The site on this tetratricopeptide (TPR) repeat protein from Verrucomicrobiota posed a mixed chemical problem. A loop bearing tryptophan and phenylalanine lay beside a partly nonpolar helical surface, with acidic and basic groups scattered around both. A binder had to cover the greasy parts without stranding the charges.

Target sequence: MSENEYISELRARWPRGWSSDQPNFEATPETIALADEAVREFPDSPKLWCMRGDLIQLASESCPHSLDDVLACYQRATEIDPQFVEAWESMGHFHSAVLDDEHTAQRFFNEAERLSGHHVA

Starting design, a 70-residue minibinder: GILREIYREFKELMRELSGANEEERKEVLKEFSGDEEDVEELLEILNSGDERSMVRFLYIFVRIERKKRR

Co-folded model of the target and the binder:
């Protein structure tokens, strides 16, 4: 499966609540296994790392991954591509909401904003 | 620990909301949140259908639950 095919398949399985034909509020074990496979096959894809981090947080209780693994996903994405705005935003939100560390979160939000402003100018 | 419990409670809330109509969803979110600004934000996120909406909702939920436990 190509990188774009992994992204498309994960999006098709993405939990979106009740906005689809069937309520889907939880990433299934099969979806998590697919995300694990995706980053194993494409370890240099910042998008797939961010998607995996999001899905682990939405996973069922059977998921073998932890919140430390979520942070590692976002961190890896920033290391792969420091210009990938989504990764910096995810780092900011995770630190603010989950880690209760607004000071650190603001540094990540500032980086995301700087990168977005670069493209606008 | 506490974050695992909060994430479990999030899943329970989502299951309750998935079986409810719009009026019932507002009532459930009001009882949970206690703050009308949070309820409107949560409803807008959940109604958007955006692929990142569930994680955004989760983060608001976690913030509210941490405040309750302080």
């Amino acid at each position: 499966m190509s990188e774009n095919e992994y992204i498309s398949e994960l999006r098709a399985r993405w939990p979106r609540g009740w906005s689809s034909d069937q309520p889907n509020f939880e990433a299934t074990p099969e979806t998590i296994a697919l995300a694990d496979e995706a980053v194993r096959e494409f370890p240099d894809s910042p998008k797939l790392w961010c998607m995996r981090g999001d899905l682990i947080q939405l996973a069922s209780e059977s998921c073998p991954h932890s919140l430390d693994d979520v942070l590692a996903c976002y961190q890896r994405a920033t290391e792969i591509d420091p210009q990938f705005v989504e990764a910096w935003e995810s780092m900011g939100h995770f630190h603010s909401a989950v880690l209760d560390d607004e000071h650190t979160a603001q540094r990540f939000f500032n980086e995301a904003e700087r990168l977005s402003g670069h493209h606008v100018a | 620990g506490i974050l695992r419990e909060i994430y479990r409670e999030f899943k329970e809330l989502m299951r309750e909301l998935s079986g409810a109509n719009e009026e019932e969803r507002k009532e459930v979110l009001k009882e949970f949140s206690g703050d009308e600004e949070d309820v409107e934000e949560l409803l807008e996120i959940l109604n958007s259908g955006d692929e990142r909406s569930m994680v955004r909702f989760l983060y608001i939920f976690v913030r509210i639950e941490r405040k309750k436990r302080r």

All the structures and binding outcomes described here came from computation, and none was measured. At each step a script applied a set of changes to the best design so far, and the result was compared with that design. Changed residues always belong to the binder, and the partners they touch belong to the target.

Step 1 was Y7->F/E51->W/R66->N. Y7, on helix 1, hydrogen-bonded to target Q57. E51, in the loop before helix 4, formed salt bridges with target R11 and R16, and R66, on helix 4, formed one with D100. The combination was expected to hurt and was dropped. F7 lost the hydrogen bond, W51 lay against target R11, W14 and M51, and N66 bonded to the A97 backbone. The new contacts apparently did not repay the polar ones given up.

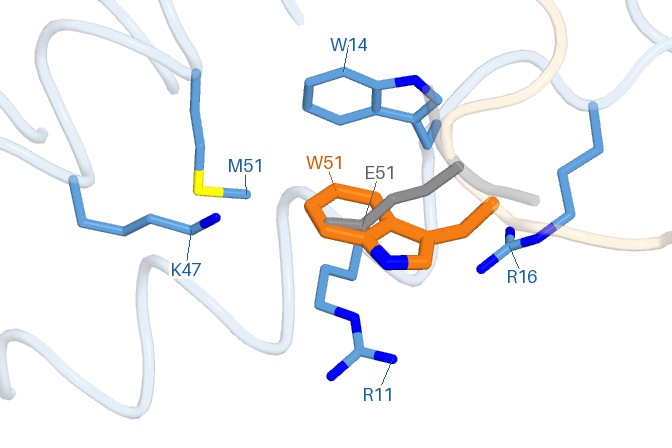
E51->W near target R11, W14 and R16, with the old side chain gray, the new one orange and target residues blue. Dashes in these pictures mark polar contacts in a single prediction; the text goes by what most predictions agree on, which may be fewer bonds.

Step 2, L58->T/R70->Y, replaced a helix 4 leucine resting on target Q57 and the terminal arginine, which paired with D100. This was expected to hurt badly. The short, polar T58 only grazed the target, and Y70 found no lasting partner. Lost packing, lost charge pairing or both could have been responsible.

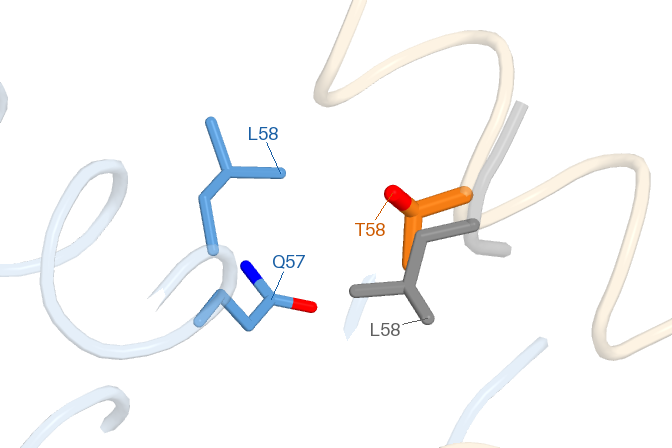
L58->T beside target Q57 and L58.

In step 3, L3->F/V55->I enlarged two nonpolar residues. L3, on helix 1, touched target L67 and V98, while V55, on helix 4, touched target D54 and L58. The pair was expected to hurt. F3 kept only V98, I55 shifted from D54 to Q57, and binder Y7 lost its contact with L67. The added bulk may have unseated the start of helix 1.

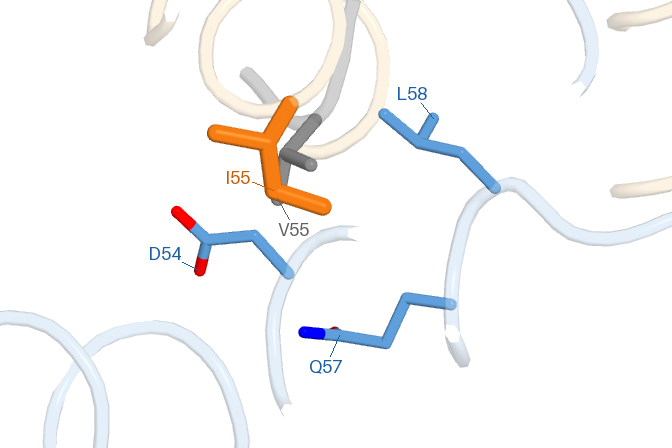
V55->I with target D54, Q57 and L58.

Step 4 tried L46->M/Y59->L. L46, on helix 3, leaned on target W18. Y59, on helix 4, hydrogen-bonded to Q57 and nestled among H93, F94, A97 and V98. These changes were also expected to hurt. M46 still met W18, but L59 reached only H93 and A97, suggesting that leucine was too small to fill the space the ring had occupied.

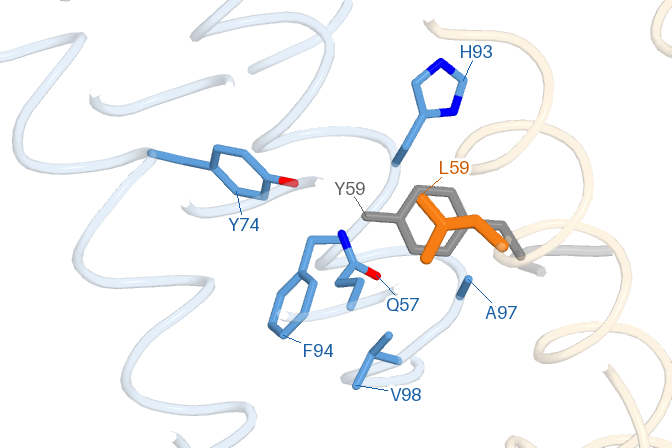
Y59->L among target Q57, H93, F94, A97 and V98.

Step 5, L46->I/Y59->F/R66->Q, revisited the residues on target W18, in the H93 pocket and opposite D100. It was expected to make little difference and was not kept. I46 stayed on W18, and Q66 traded the salt bridge for hydrogen bonds to the backbone of A97 and V98. F59 preserved the tyrosine's packing without its bond to Q57, so the ring probably mattered more than the hydroxyl.

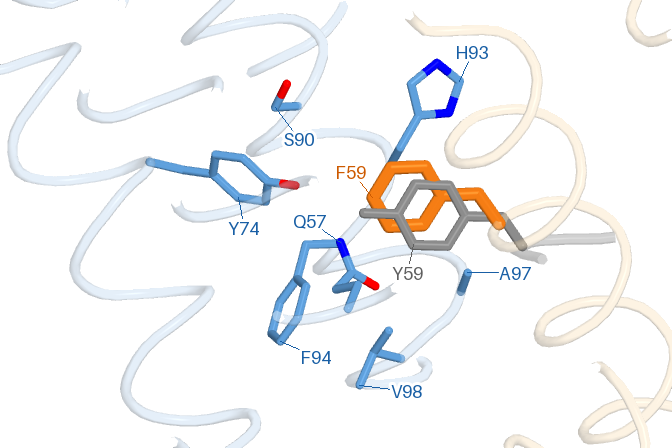
Y59->F with target Q57, H93, F94, A97 and V98.

Step 6 combined V55->I/Y59->W, at the valine on target D54 and L58 and the tyrosine spanning Q57 to V98. Binding was expected to stay about level. I55 added contact with Q57. W59 hydrogen-bonded to Q57 and touched S90, H93 and A97, but left F94 and V98. The larger ring seemed to exchange one patch for another, and the starting design stayed in place.

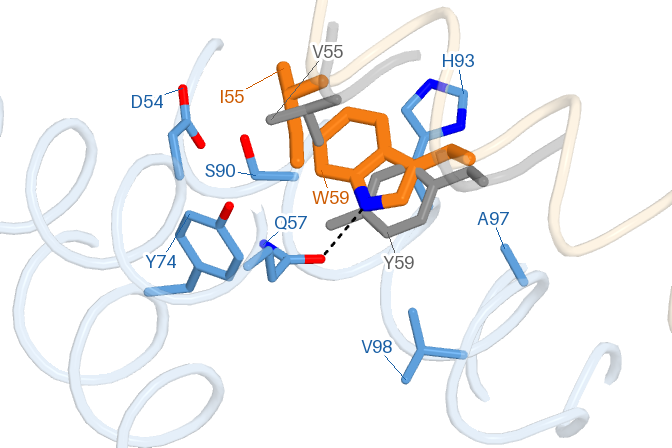
V55->I/Y59->W near target D54, Q57, S90 and H93.

Step 7 was R8->H/K11->V/R52->Y. On helix 1, R8 paired with target E61, and K11 touched target L58 and bonded to the A59 backbone. R52, on helix 4, paired with E86 but sat near the like-charged K47. Together these were expected to hurt. H8 had no stable contact, V11 touched F25, and Y52 lay on W14 and bonded to K47. The binder shifted, pulling its L3 off the target, perhaps because the long basic side chains had helped to orient it.

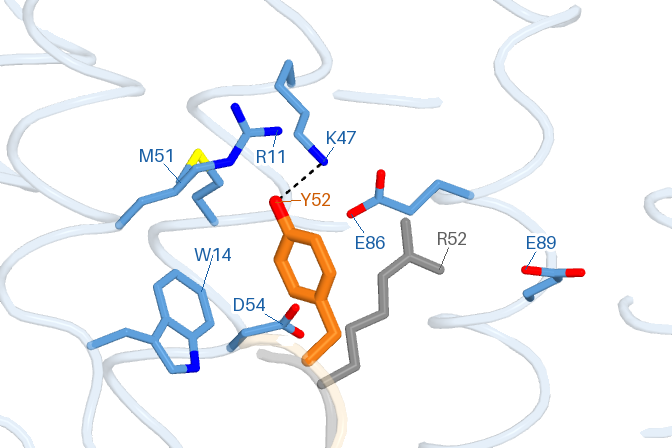
R52->Y near target W14, K47 and E86.

In step 8, L17->F/E51->R altered a helix 1 leucine on target W18 and the glutamate paired with target R11 and R16. The pair was expected to be roughly neutral and was set aside. F17 remained on W18. R51 came close to the positive target R11 and K47 but formed salt bridges with D54 and E86, and it kept the backbone hydrogen bond to W14. This patch offered partners of both signs, which probably made the charge reversal tolerable.

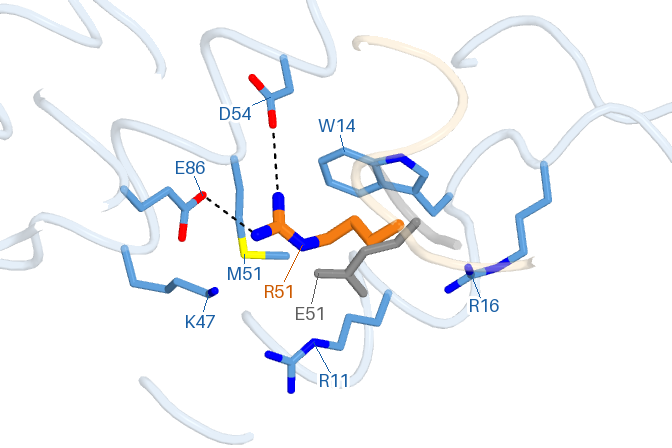
E51->R among target R11, K47, D54 and E86.

Step 9, E51->G/R66->P, replaced that same glutamate and the arginine paired with target D100. It was expected to hurt severely. G51 retained only the backbone bond to W14, and P66 made no persistent contact. Besides removing salt bridges, glycine could have loosened the loop, and proline, which lacks a backbone NH, could have disrupted helix 4.

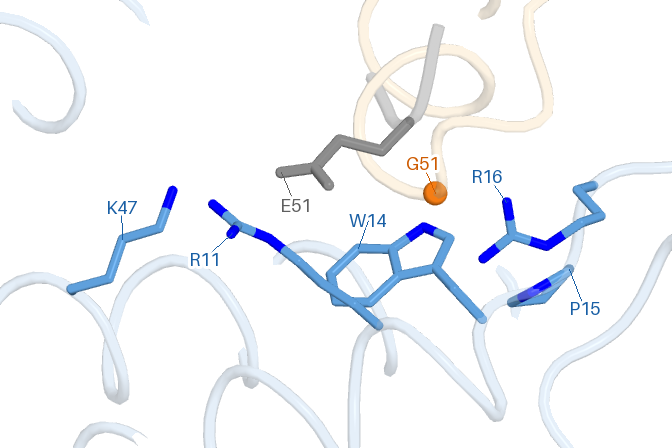
G51 in place of E51, near target R11, W14 and R16.

Step 10 applied K11->R/S18->P to helix 1. K11 contacted target L58 and the A59 backbone, while S18 only brushed W18, P23 and F25. This was expected to help, and it became the best design so far. R11 lay along target S60 and E61, and P18 rested on F25. Binder L17 also gained contact with F25 and a backbone hydrogen bond to W18. A closer fit to the aromatic loop was a plausible cause, though neither change was tested alone.

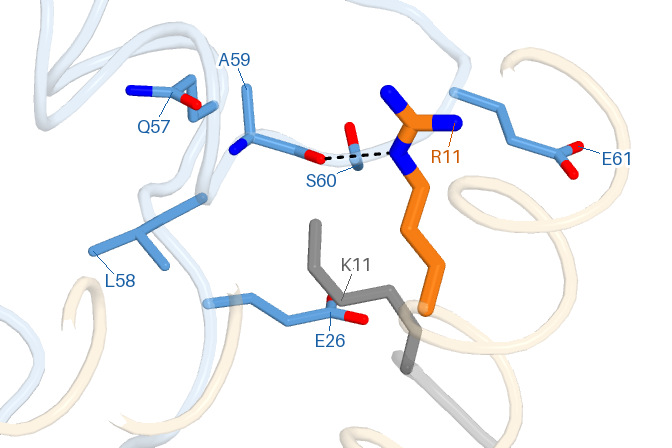
K11->R with target L58, A59, S60 and E61.

Step 11 added S48->Y/Y59->V/V62->M to the new design. S48, on helix 3, barely reached target S19, and V62, on helix 4, barely reached A97 and V98, whereas Y59 filled the H93 pocket. The set was expected to hurt a great deal. Y48 found no steady partner, and M62 settled on A97 and V98. V59 touched only H93 and A97, as leucine had, again pointing to a need for a ring there.

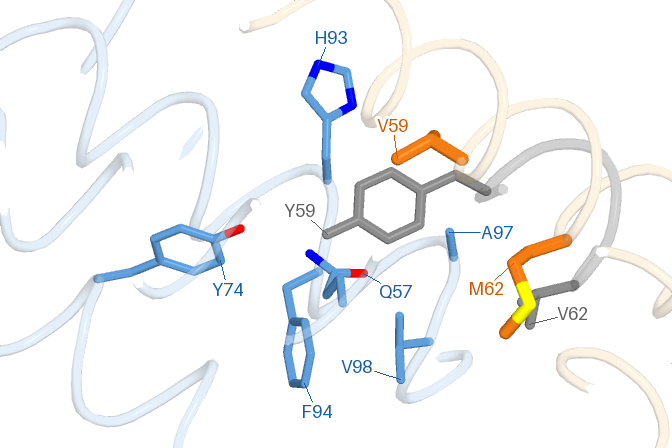
Y59->V/V62->M near target H93, F94, A97 and V98.

Step 12 was R11->K/R25->K/R66->N. Binder R11 lay on target S60 and E61, and R25, on helix 2, lay on W18. R66 now touched D100 and bonded to the V98 backbone. Replacing these arginines was expected to hurt. K11 regained the A59 bond but left S60, K25 stayed on W18, and N66 only skimmed A97 and V98. Arginine's reach and broad, flat end may have suited one or more of these positions better.

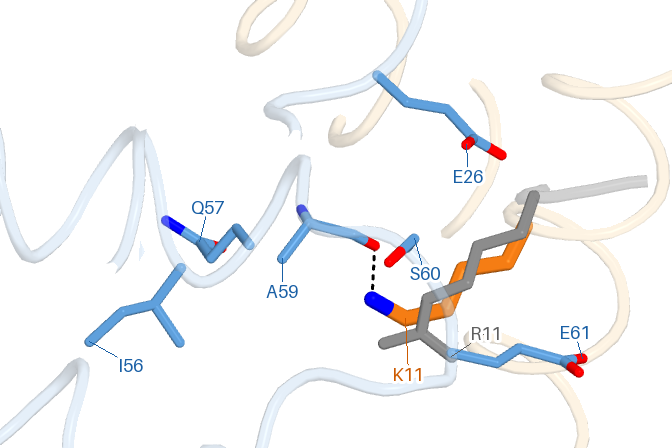
R11->K beside target A59, S60 and E61.

In step 13, Y59->W/R66->E replaced the pocket tyrosine and the arginine next to target D100. The pair was expected to hurt. W59 sat much as it had in step 6, now also touching Y74, while E66 placed a negative charge near D100. Since tryptophan had been tolerated earlier, though alongside a different change, repulsion was the likelier explanation.

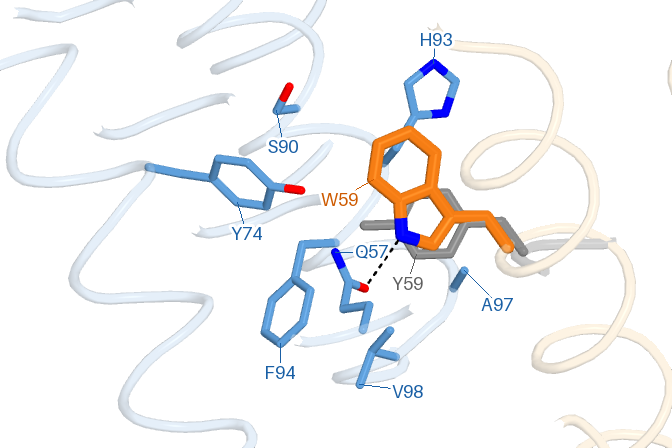
Y59->W with target Q57, Y74, S90, H93 and A97.

Step 14 tried P18->L/L46->I/M54->L. P18 rested on target F25, L46 touched W18 and shared a backbone hydrogen bond with it, and M54, on helix 4, lay among target P15, R16, F25 and L58. The changes were expected neither to help nor to hurt, and none was kept. L18 added P23 and L54 kept the methionine's partners, but the backbone bonds to W18 from positions 17 and 46 disappeared. Gains and losses may have cancelled.

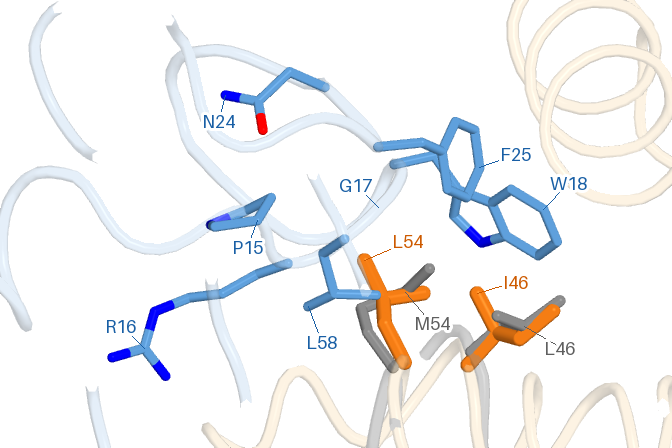
L46->I/M54->L near target P15, R16, W18 and F25.

Step 15, M14->A/P18->E/M54->L, changed a helix 1 methionine on target F25 and E26, the proline on F25, and the methionine between target P15 and L58. It was expected to help and gave a new best design so far. A14 still touched F25, E18 stretched along P23, N24 and F25, and L54 exchanged R16 for G17. Binder L29 and L43 now reached W18. The smaller alanine may have let the target loop settle closer, but the credit belonged to the set, and L54 had brought no evident gain in step 14.

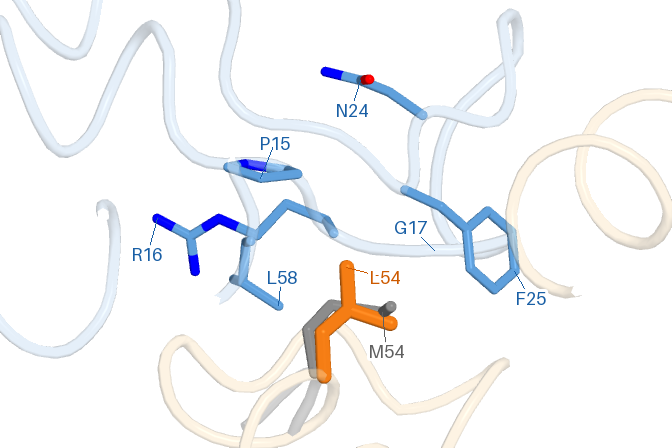
M54->L among target P15, G17, F25 and L58.

Step 16 applied R15->S/L43->D to that design. R15, on helix 1, formed salt bridges with target E26 and E61, and L43, on helix 3, touched W18. Little change in binding was expected, and the pair was not adopted. S15 had no lasting contact and D43 hardly met W18. The contacts did not explain why these losses cost so little.

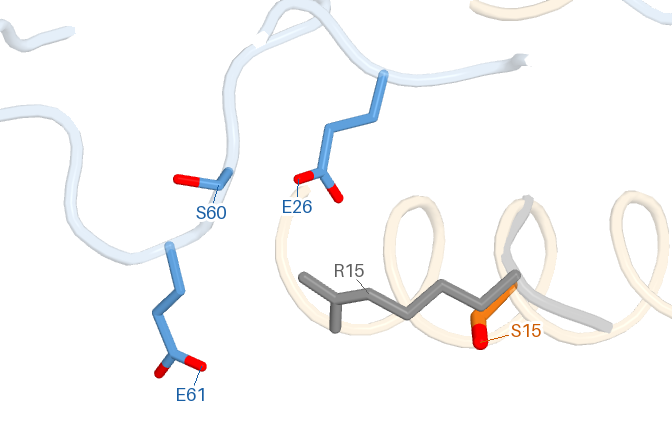
R15->S near target E26, S60 and E61.

Step 17 paired Y7->F/V55->I. Y7 bonded to target Q57 and touched L67, and V55 lay on target D54 and L58. This too was expected to leave binding about the same, and it was not carried forward. F7 lost the hydrogen bond but added V98, and I55 added Q57. As at position 59, the hydroxyl appeared dispensable while the ring remained.

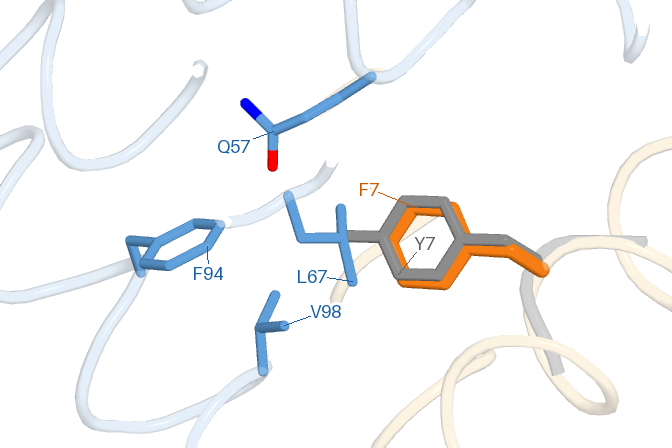
Y7->F with target Q57, L67, F94 and V98.

In step 18, R25->Y/R70->F replaced the arginine on target W18 and the one paired with D100. The pair was expected to hurt sharply. Y25 still touched W18, but binder L17 lost its hold on that residue, and F70 found no stable partner. Both steps that put a ring at position 70 had fared very poorly, which implicated the lost salt bridge, although each included another change.

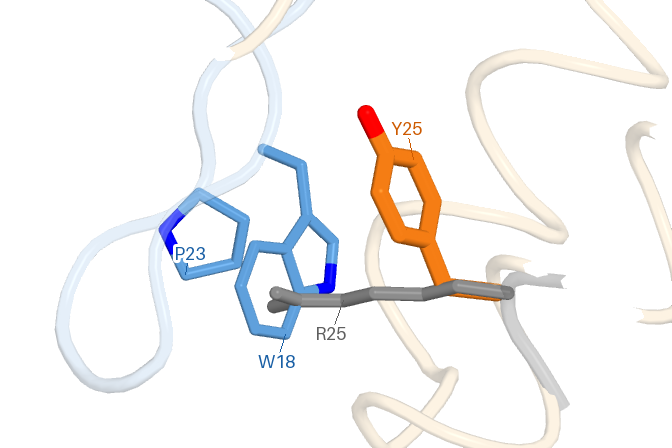
R25->Y beside target W18 and P23.

The overall best was the design from step 15, carrying K11->R/M14->A/S18->E/M54->L relative to the start. It was expected to bind far better than the starting design, and its interface was predicted with confidence.

Final design: GILREIYREFRELARELEGANEEERKEVLKEFSGDEEDVEELLEILNSGDERSLVRFLYIFVRIERKKRR

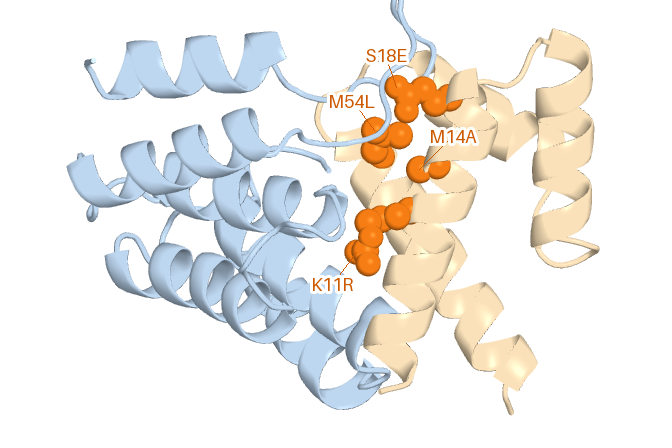
The final complex, with the target pale blue, the binder pale orange and the side chains that differ from the start as orange spheres.

The predictions favored a binder that enclosed target W18 and F25. Binder L17, R25, L29 and L46 gathered around W18, with backbone hydrogen bonds from positions 17 and 46, while a small A14, an extended E18 and a nonpolar L54 met F25. On the helical surface, they favored an aromatic ring at binder position 59, with either tyrosine or phenylalanine at 7 and leucine at 3 and 58. Valine or isoleucine could serve at 55.

Around the edges, the favored designs kept arginine at binder position 11 beside target S60 and E61, and at 66 and 70 opposite D100, although glutamine was tolerated at 66. Position 51 accepted a long side chain of either charge, and the contacts at 15 and 43 seemed optional. The things to avoid, all inferred from combined changes, were aliphatic residues at 59, threonine at 58, glycine or tryptophan at 51, an acid, proline or asparagine at 66, and a ring in place of R70.